Client: The target is the probable ribonuclease FitB from Pseudomonadota, with this sequence: MYRYLFDTNIVSELYKLRNDKMDVNVRQWLRGVNPSQTNISCITLSEIKTGILLKARKDKEQSDRLNDWFENNVLKAYQTKAFVVNNDIALLASEYHIPNKMDLNDAYIAATAKYHNLILVTRNTKDFIRCDVRLFNPFETA

The starting design is a 70-residue minibinder: SPDDDDAEPNPKTELGREYIQFMITTFTQQIAPLKVKAAELKAAGDTEGFRKAYANLQTQKEQLAKYQAL

A model of the two together, with the target as the first chain:
Amino acid sequence: MYRYLFDTNIVSELYKLRNDKMDVNVRQWLRGVNPSQTNISCITLSEIKTGILLKARKDKEQSDRLNDWFENNVLKAYQTKAFVVNNDIALLASEYHIPNKMDLNDAYIAATAKYHNLILVTRNTKDFIRCDVRLFNPFETA
Amino acid sequence: SPDDDDAEPNPKTELGREYIQFMITTFTQQIAPLKVKAAELKAAGDTEGFRKAYANLQTQKEQLAKYQAL
């Protein structure tokens, strides 16, 4: 059974499942996925919370609804199983900045997937090509 | 519309039922590991760790019951 690491876009798509707006290809793929196969990085928790906090500056009502979803779904499902960034992951992530620097959070997420031998599930597989990590884009048809 | 974004999943739609089942499975799968962790913390004399694990276990059971009732 495959083990997946979801990036922020994939977790956000789960919110759309609740609201009947999910991408049809992602929905079809998720039908074959058991929740025990799904994992996130603590970096992803930070990215989601940061986005919610930034949203409050422009639309507090929407930010409050997203935070309710985050507190009652994301955290309750993932807080105790989210991967932390340990020393080995941090040092591996540093290597991804050569020859060209990449997004700091993406480097940590890729290193987490590589370290724990997870399939990185992302819409932006091209951003991770040089990280030598298994990739899957569920927005594309098989 | 705010109501669309905050709506409880609709058990009468296929997508709503899929979300409900995904959440039932999510919370069900966390219960046994949390029971084991709570027992280990209690045996180790870690009173604060036990309290937190027990509270988390109760939260998972409450969320499970919520989705099972939909």

How does it sit on the target?

Consultant: Every structure, gain, loss and tie described here is a computational estimate, not a measurement. The binder's opening loop lies against target Arg18, Lys21 and Arg65. Its first helix supplies most of the interface, running from target Arg27 and Arg31, past Leu17 and Pro35, to Ala77. Its second helix meets target Asn73 and Lys76. Each mutant is compared with the template, meaning the best design so far.

Client: With Q60D and Y67A together, is the binder predicted to become less sticky toward the target?

Consultant: Yes, less sticky. In the second helix, Gln60 hydrogen-bonds to the backbone of target Lys76, and Tyr67 to target Asn73. The mutant has no reliable pose. A shorter, charged aspartate and a small alanine may lose both bonds, but their effects can't be separated.

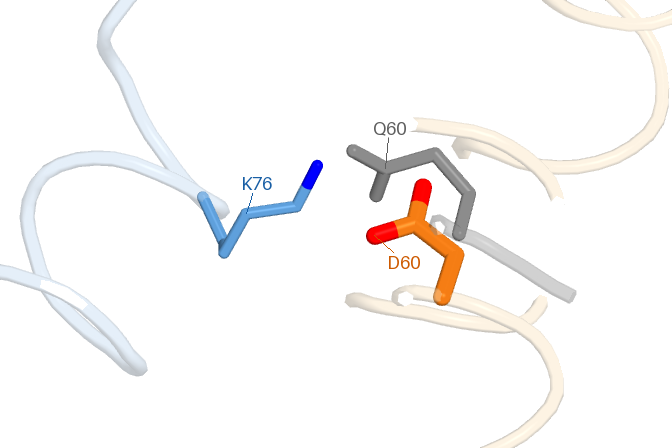
Q60D beside target Lys76, with the old side chain gray, the new one orange and the target blue. Each close-up shows one of several predicted models, with close polar atoms joined by dashes; only those that persist from model to model count as bonds in the text.

Client: Describe the predicted binding consequence of E18K.

Consultant: Decline. Glu18, in the first helix, forms salt bridges with target Arg27 and Arg31. Lysine's placement is uncertain, but a positive charge facing those arginines probably turns attraction into repulsion.

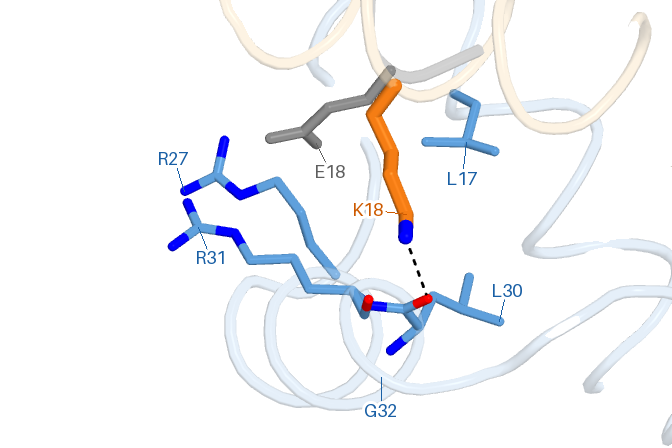
E18K near target Leu17, Arg27 and Arg31.

Client: Would F22D with N56Q tighten or loosen the modelled grip?

Consultant: Loosen it. Binder Phe22 rests on target Pro35, while Asn56 in the second helix only grazes target Thr80. No dependable pose emerges. Putting a charge against a nonpolar ring is a plausible cost, though either replacement could contribute.

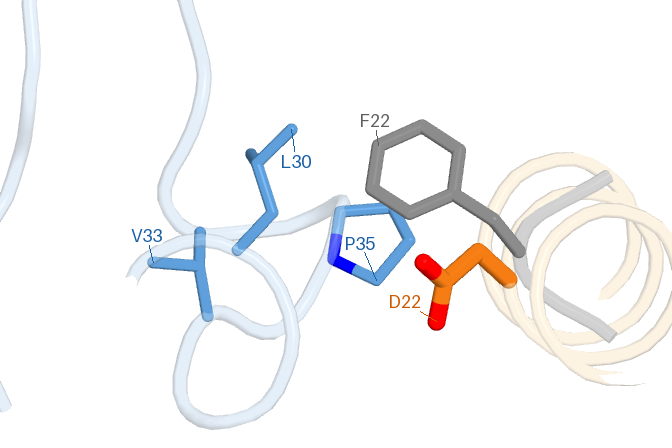
F22D laid onto the template's pose, near target Leu30, Val33 and Pro35.

Client: Will D4L let the binder engage the target more strongly?

Consultant: No, about as strongly, by prediction. Asp4 in the opening loop has no lasting contact. Leucine lies against target Tyr15 and Leu66, and its backbone hydrogen-bonds to target Arg65. These contacts don't explain the tie, and the template keeps Asp4.

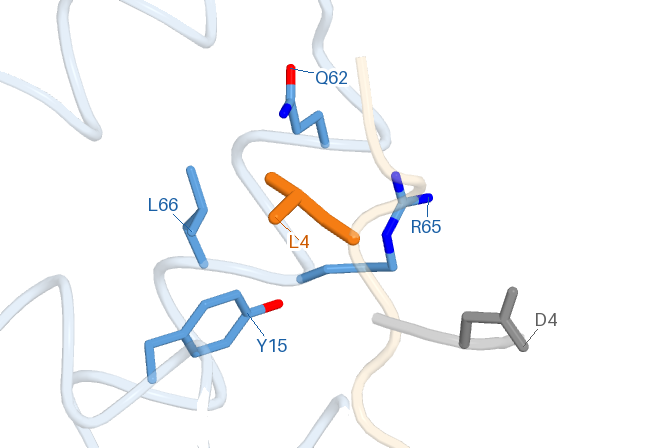
D4L, with the old binder laid onto the new pose, near target Tyr15, Arg65 and Leu66.

Client: Does Q30S make the binder less sticky?

Consultant: No, it is predicted to be about equally sticky. Gln30, in the first helix, touches target Ala77 and hydrogen-bonds to its backbone. Serine may be an acceptable polar substitute, but its contacts are unresolved. Gln30 stays.

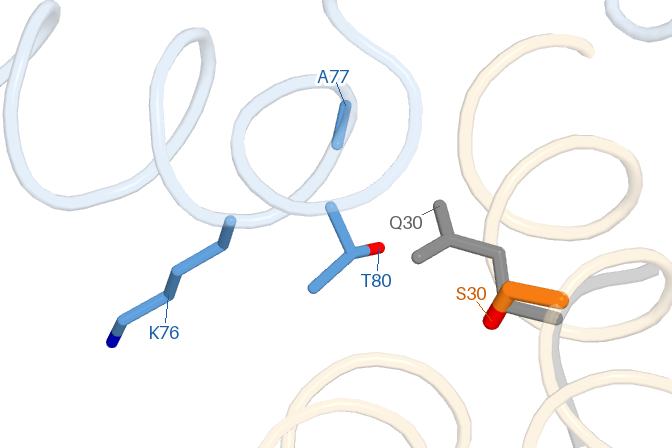
Q30S near target Lys76, Ala77 and Thr80.

Client: What is the computed effect of E18Y on binding?

Consultant: None, roughly. Tyrosine cannot keep the salt bridges to target Arg27 and Arg31, yet it avoids lysine's positive charge. Aromatic rings can also lie against arginines, although without a trustworthy pose that is conjecture. The template keeps Glu18.

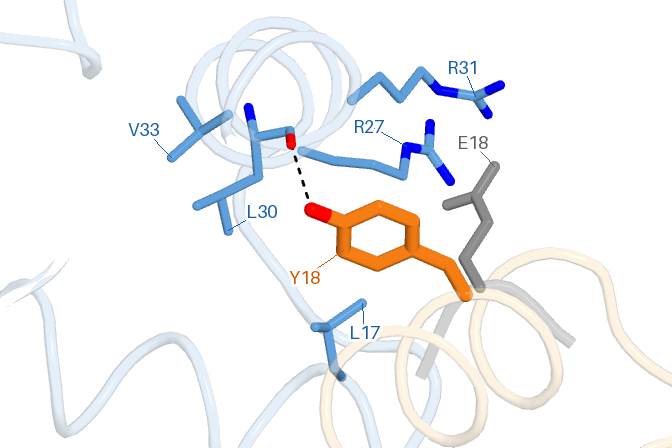
E18Y near target Leu17, Arg27 and Arg31.

Client: Would E14M tighten or loosen the grip?

Consultant: Loosen it, the prediction says. Glu14, early in the first helix, also pairs with target Arg27 and Arg31. Methionine can't be placed with confidence, but it is uncharged, so losing those salt bridges is the likely cost.

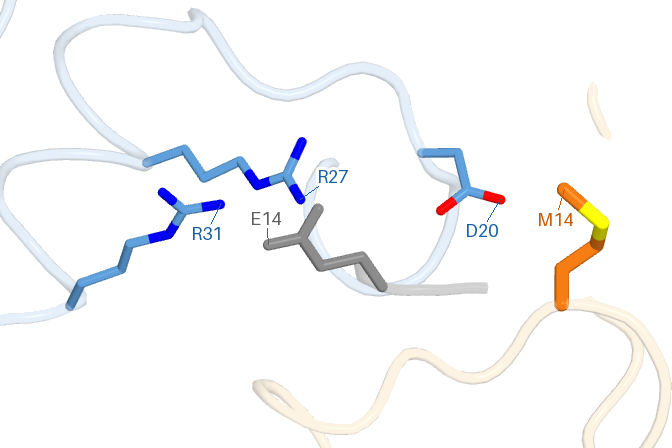
E14M laid onto the template's pose, near target Asp20, Arg27 and Arg31.

Client: Is Q30I expected to make the binder engage more strongly?

Consultant: No, less strongly. Isoleucine's branched, nonpolar side chain cannot reproduce glutamine's hydrogen bond to the backbone of target Ala77. Since serine is tolerated, polarity may matter here, though the mutant's pose is unsettled.

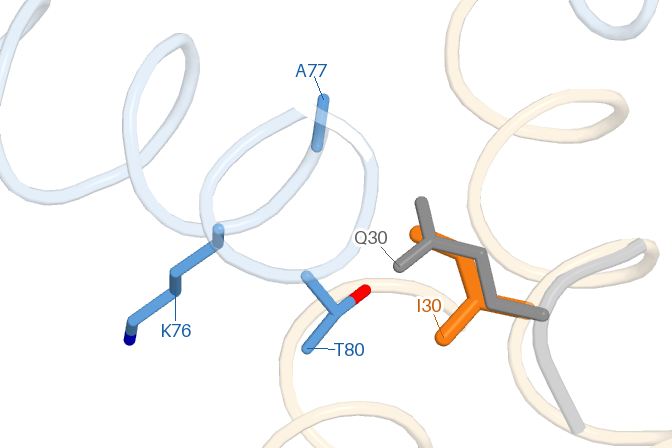
Q30I near target Lys76, Ala77 and Thr80.

Client: With F22V, does the binder become less sticky?

Consultant: Yes, less sticky in the prediction. Valine is nonpolar but shorter than phenylalanine and less suited to a helix. It may fail to cover target Pro35, though there is no firm pose to confirm that.

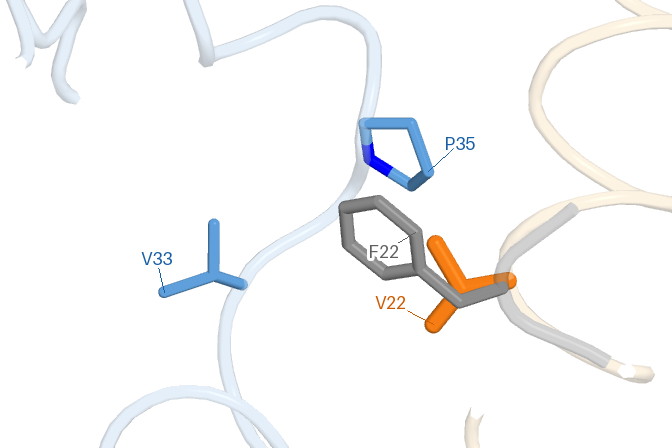
F22V laid onto the template's pose, near target Val33 and Pro35.

Client: What verdict describes predicted binding with Q30M?

Consultant: Decline. Methionine has roughly glutamine's reach but lacks the amide that bonds to the backbone of target Ala77. Its contacts are unknown, but alongside serine and isoleucine it suggests that polarity counts for more than length here.

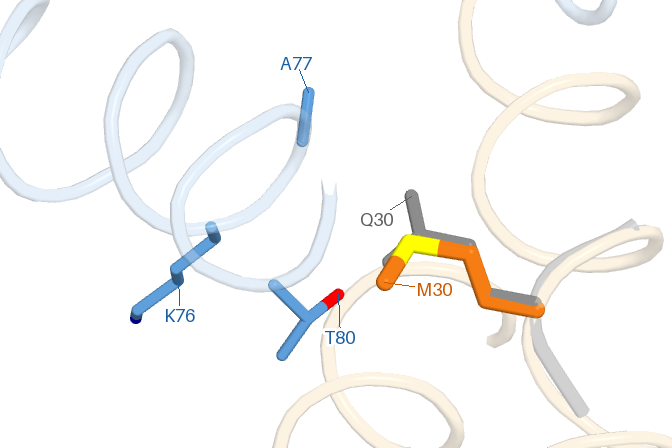
Q30M near target Lys76, Ala77 and Thr80.

Client: Would Y19W tighten or loosen the computed grip?

Consultant: Loosen it. Tyr19, in the first helix, nestles against target Leu17 and Arg18 and hydrogen-bonds to target Asn73. Tryptophan is bulkier and has no hydroxyl, so it may spoil both the fit and the bond. Its position remains uncertain.

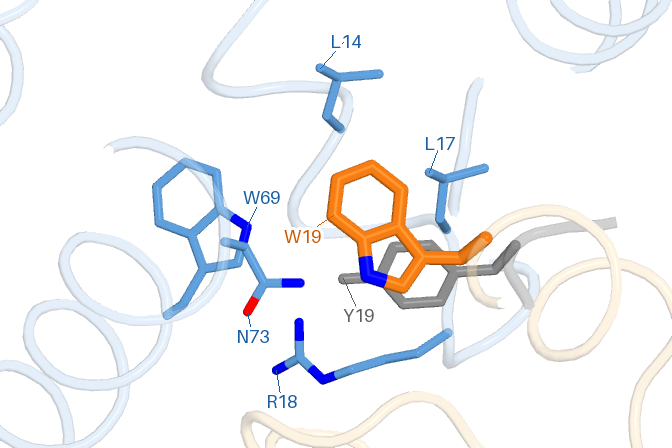
Y19W near target Leu17, Arg18, Trp69 and Asn73.

Client: Will F22I with M23K let the binder engage more strongly?

Consultant: No, less strongly, as modelled. In the template, Phe22 covers target Pro35 and Met23 leans on target Asn73. Isoleucine removes the broad ring and lysine introduces a charge. Either could hurt, and no clear pose distinguishes them.

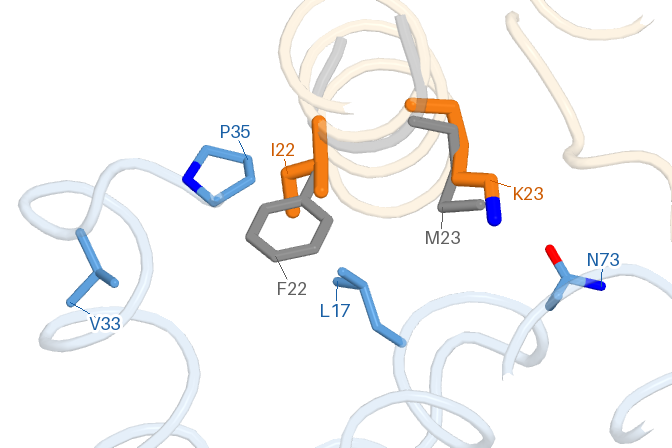
F22I and M23K laid onto the template's pose, near target Pro35 and Asn73.

Client: Do E18L and F22P together leave the binder less sticky?

Consultant: Yes, predicted stickiness falls. Leucine cannot form Glu18's salt bridges to target Arg27 and Arg31. Proline removes the aromatic ring facing target Pro35 and tends to disrupt helices. The pose is unreliable, and neither replacement can be blamed alone. The starting design remains the template.

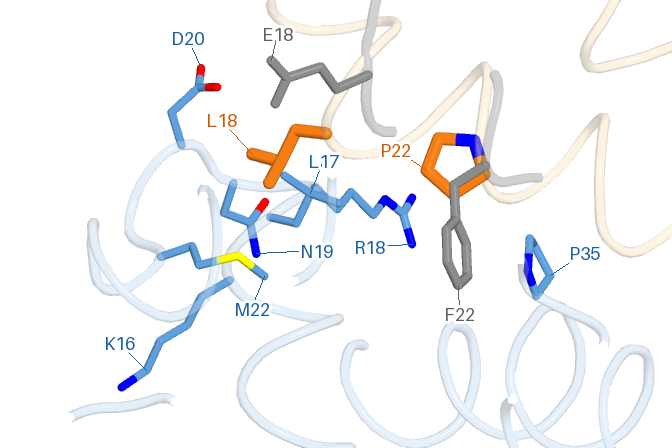
E18L and F22P laid onto the template's pose, near target Leu17, Arg18 and Pro35.

Client: Give me a verdict on the predicted binding consequence of L15G.

Consultant: Improvement, and a large one. Leu15, early in the first helix, sits against target Leu17, Asp20 and Arg27. Glycine gives up that packing and hydrogen-bonds through its backbone to target Asp20. Elsewhere, binder Pro9 now rests on target Arg18, binder Asn10 makes a backbone-to-backbone hydrogen bond with that arginine, and binder Glu18 reaches target Leu17.

Glycine usually costs a helix some stability, but here leucine seems to act as a wedge, and removing it may let helix and loop settle closer to the target. This mutant becomes the template.

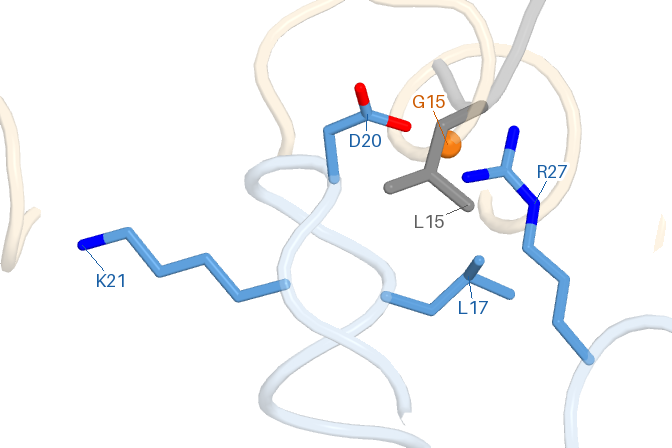
L15G near target Leu17, Asp20, Lys21 and Arg27.

Client: Would L70Q tighten or loosen that template's grip?

Consultant: Neither, likely, going by the prediction. This is the binder's last residue, and neither leucine nor glutamine keeps contact with the target, which fits the lack of effect. Leu70 stays.

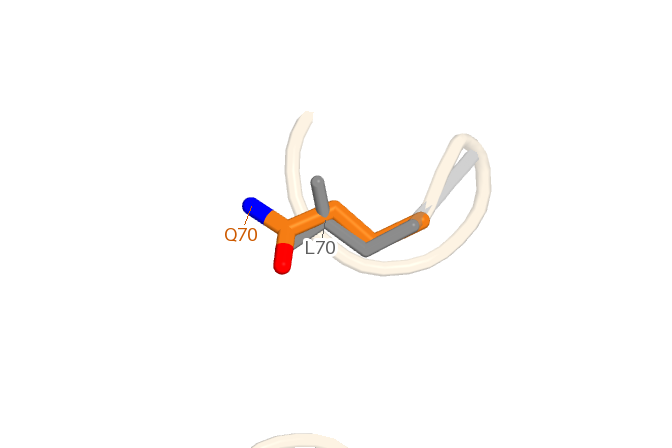
L70Q, with no target residue close enough to be drawn.

Client: Will F22W let the binder engage the target more strongly?

Consultant: Yes, it is predicted to engage more strongly. In the current template, Phe22 touches target Leu14, Leu30 and Pro35. Tryptophan keeps those and extends to target Val33 and Thr38. Its larger ring probably fills this mostly nonpolar patch better, consistent with the decline of every mutant carrying a smaller residue here. Trp22 joins Gly15 in the template.

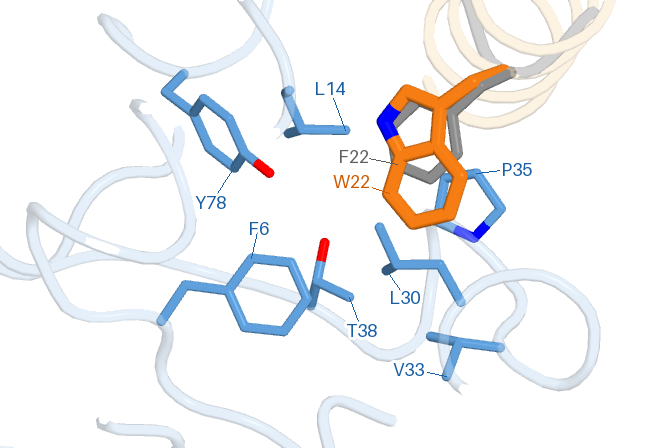
F22W among target Leu14, Leu30, Val33, Pro35 and Thr38.

Client: With N56K and Q60S, does the binder become less sticky?

Consultant: No, it is computed to become stickier. Before, binder Asn56 touches and hydrogen-bonds to target Thr80, and binder Gln60 bonds to the backbone of target Lys76. Afterward, both second-helix positions turn to target Gln79. Lys56 lies against it and makes hydrogen bonds involving each residue's backbone, while Ser60 adds its own hydrogen bond. Binder Gln30 and Thr59 also gain contact with Gln79, although binder Met23 leaves target Asn73.

This polar network may explain the gain, but neither replacement earns the credit alone. Both enter the template.

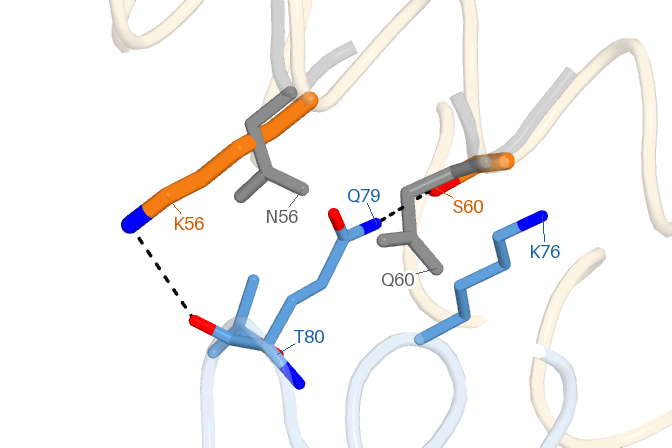
N56K and Q60S near target Lys76, Gln79 and Thr80.

Client: What does Q29N do to predicted binding?

Consultant: Nothing, essentially. Gln29, in the first helix, hydrogen-bonds to target Asn34 and the backbone of target Ser36. The shorter asparagine only brushes them. Perhaps water readily replaces those bonds, but the contacts alone don't account for the tie. Gln29 stays.

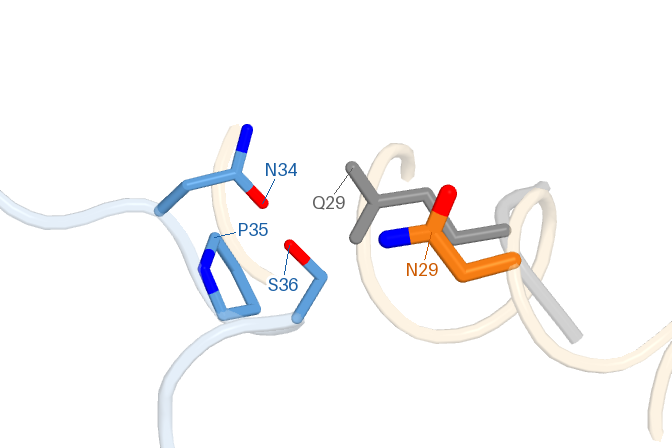
Q29N near target Asn34, Pro35 and Ser36.

Client: Would A7E tighten or loosen the modelled grip?

Consultant: Probably neither. Ala7, in the opening loop, bonds to target Arg18 through its backbone, and glutamate preserves that bond. It also touches target Asp68, where like charges may offset the added packing. The template keeps Ala7.

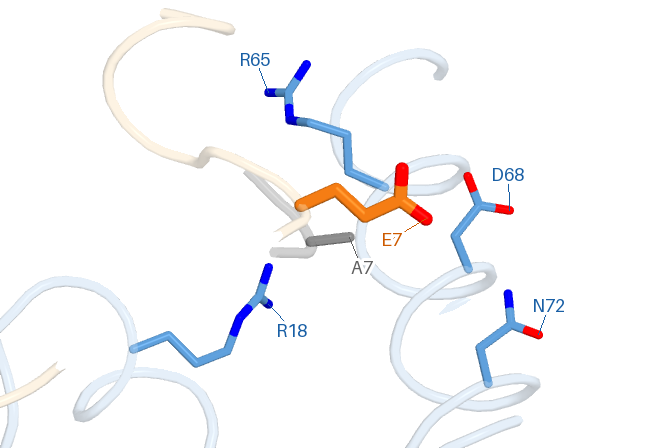
A7E near target Arg18, Arg65 and Asp68.

Client: Which design ranks best overall?

Consultant: The one carrying L15G, F22W, N56K and Q60S. It ranks far above the start, and its interface is predicted with confidence. Its sequence is: SPDDDDAEPNPKTEGGREYIQWMITTFTQQIAPLKVKAAELKAAGDTEGFRKAYAKLQTSKEQLAKYQAL

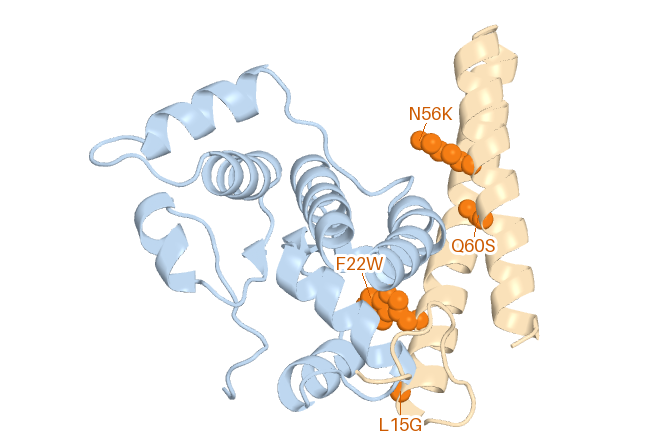
The whole final complex, with the target pale blue, the binder pale orange and the side chains that differ from the start as orange spheres.

Client: What does this target want from a binder?

Consultant: The predictions favor a closely fitting first helix. That means glycine at binder position 15, beside target Asp20, and a large aromatic at 22, preferably tryptophan, over the patch around target Leu30, Val33 and Pro35. They favor tyrosine at 19, which combines packing with a hydrogen bond, and glutamates at 14 and 18 facing target Arg27 and Arg31, though 18 tolerates tyrosine. Around target Gln79 they favor polar side chains: binder Gln30, with Lys56 and Ser60 as a pair. The replacements at binder positions 4, 7, 29 and 70 make little difference.

They argue against leucine at 15, a positive charge at 18, methionine at 14, tryptophan at 19, smaller residues at 22 and nonpolar ones at 30. Added bulk appears to pay where the target offers a nonpolar surface to cover, while beside its loop at Asp20 the predictions favor leaving room for the binder's backbone.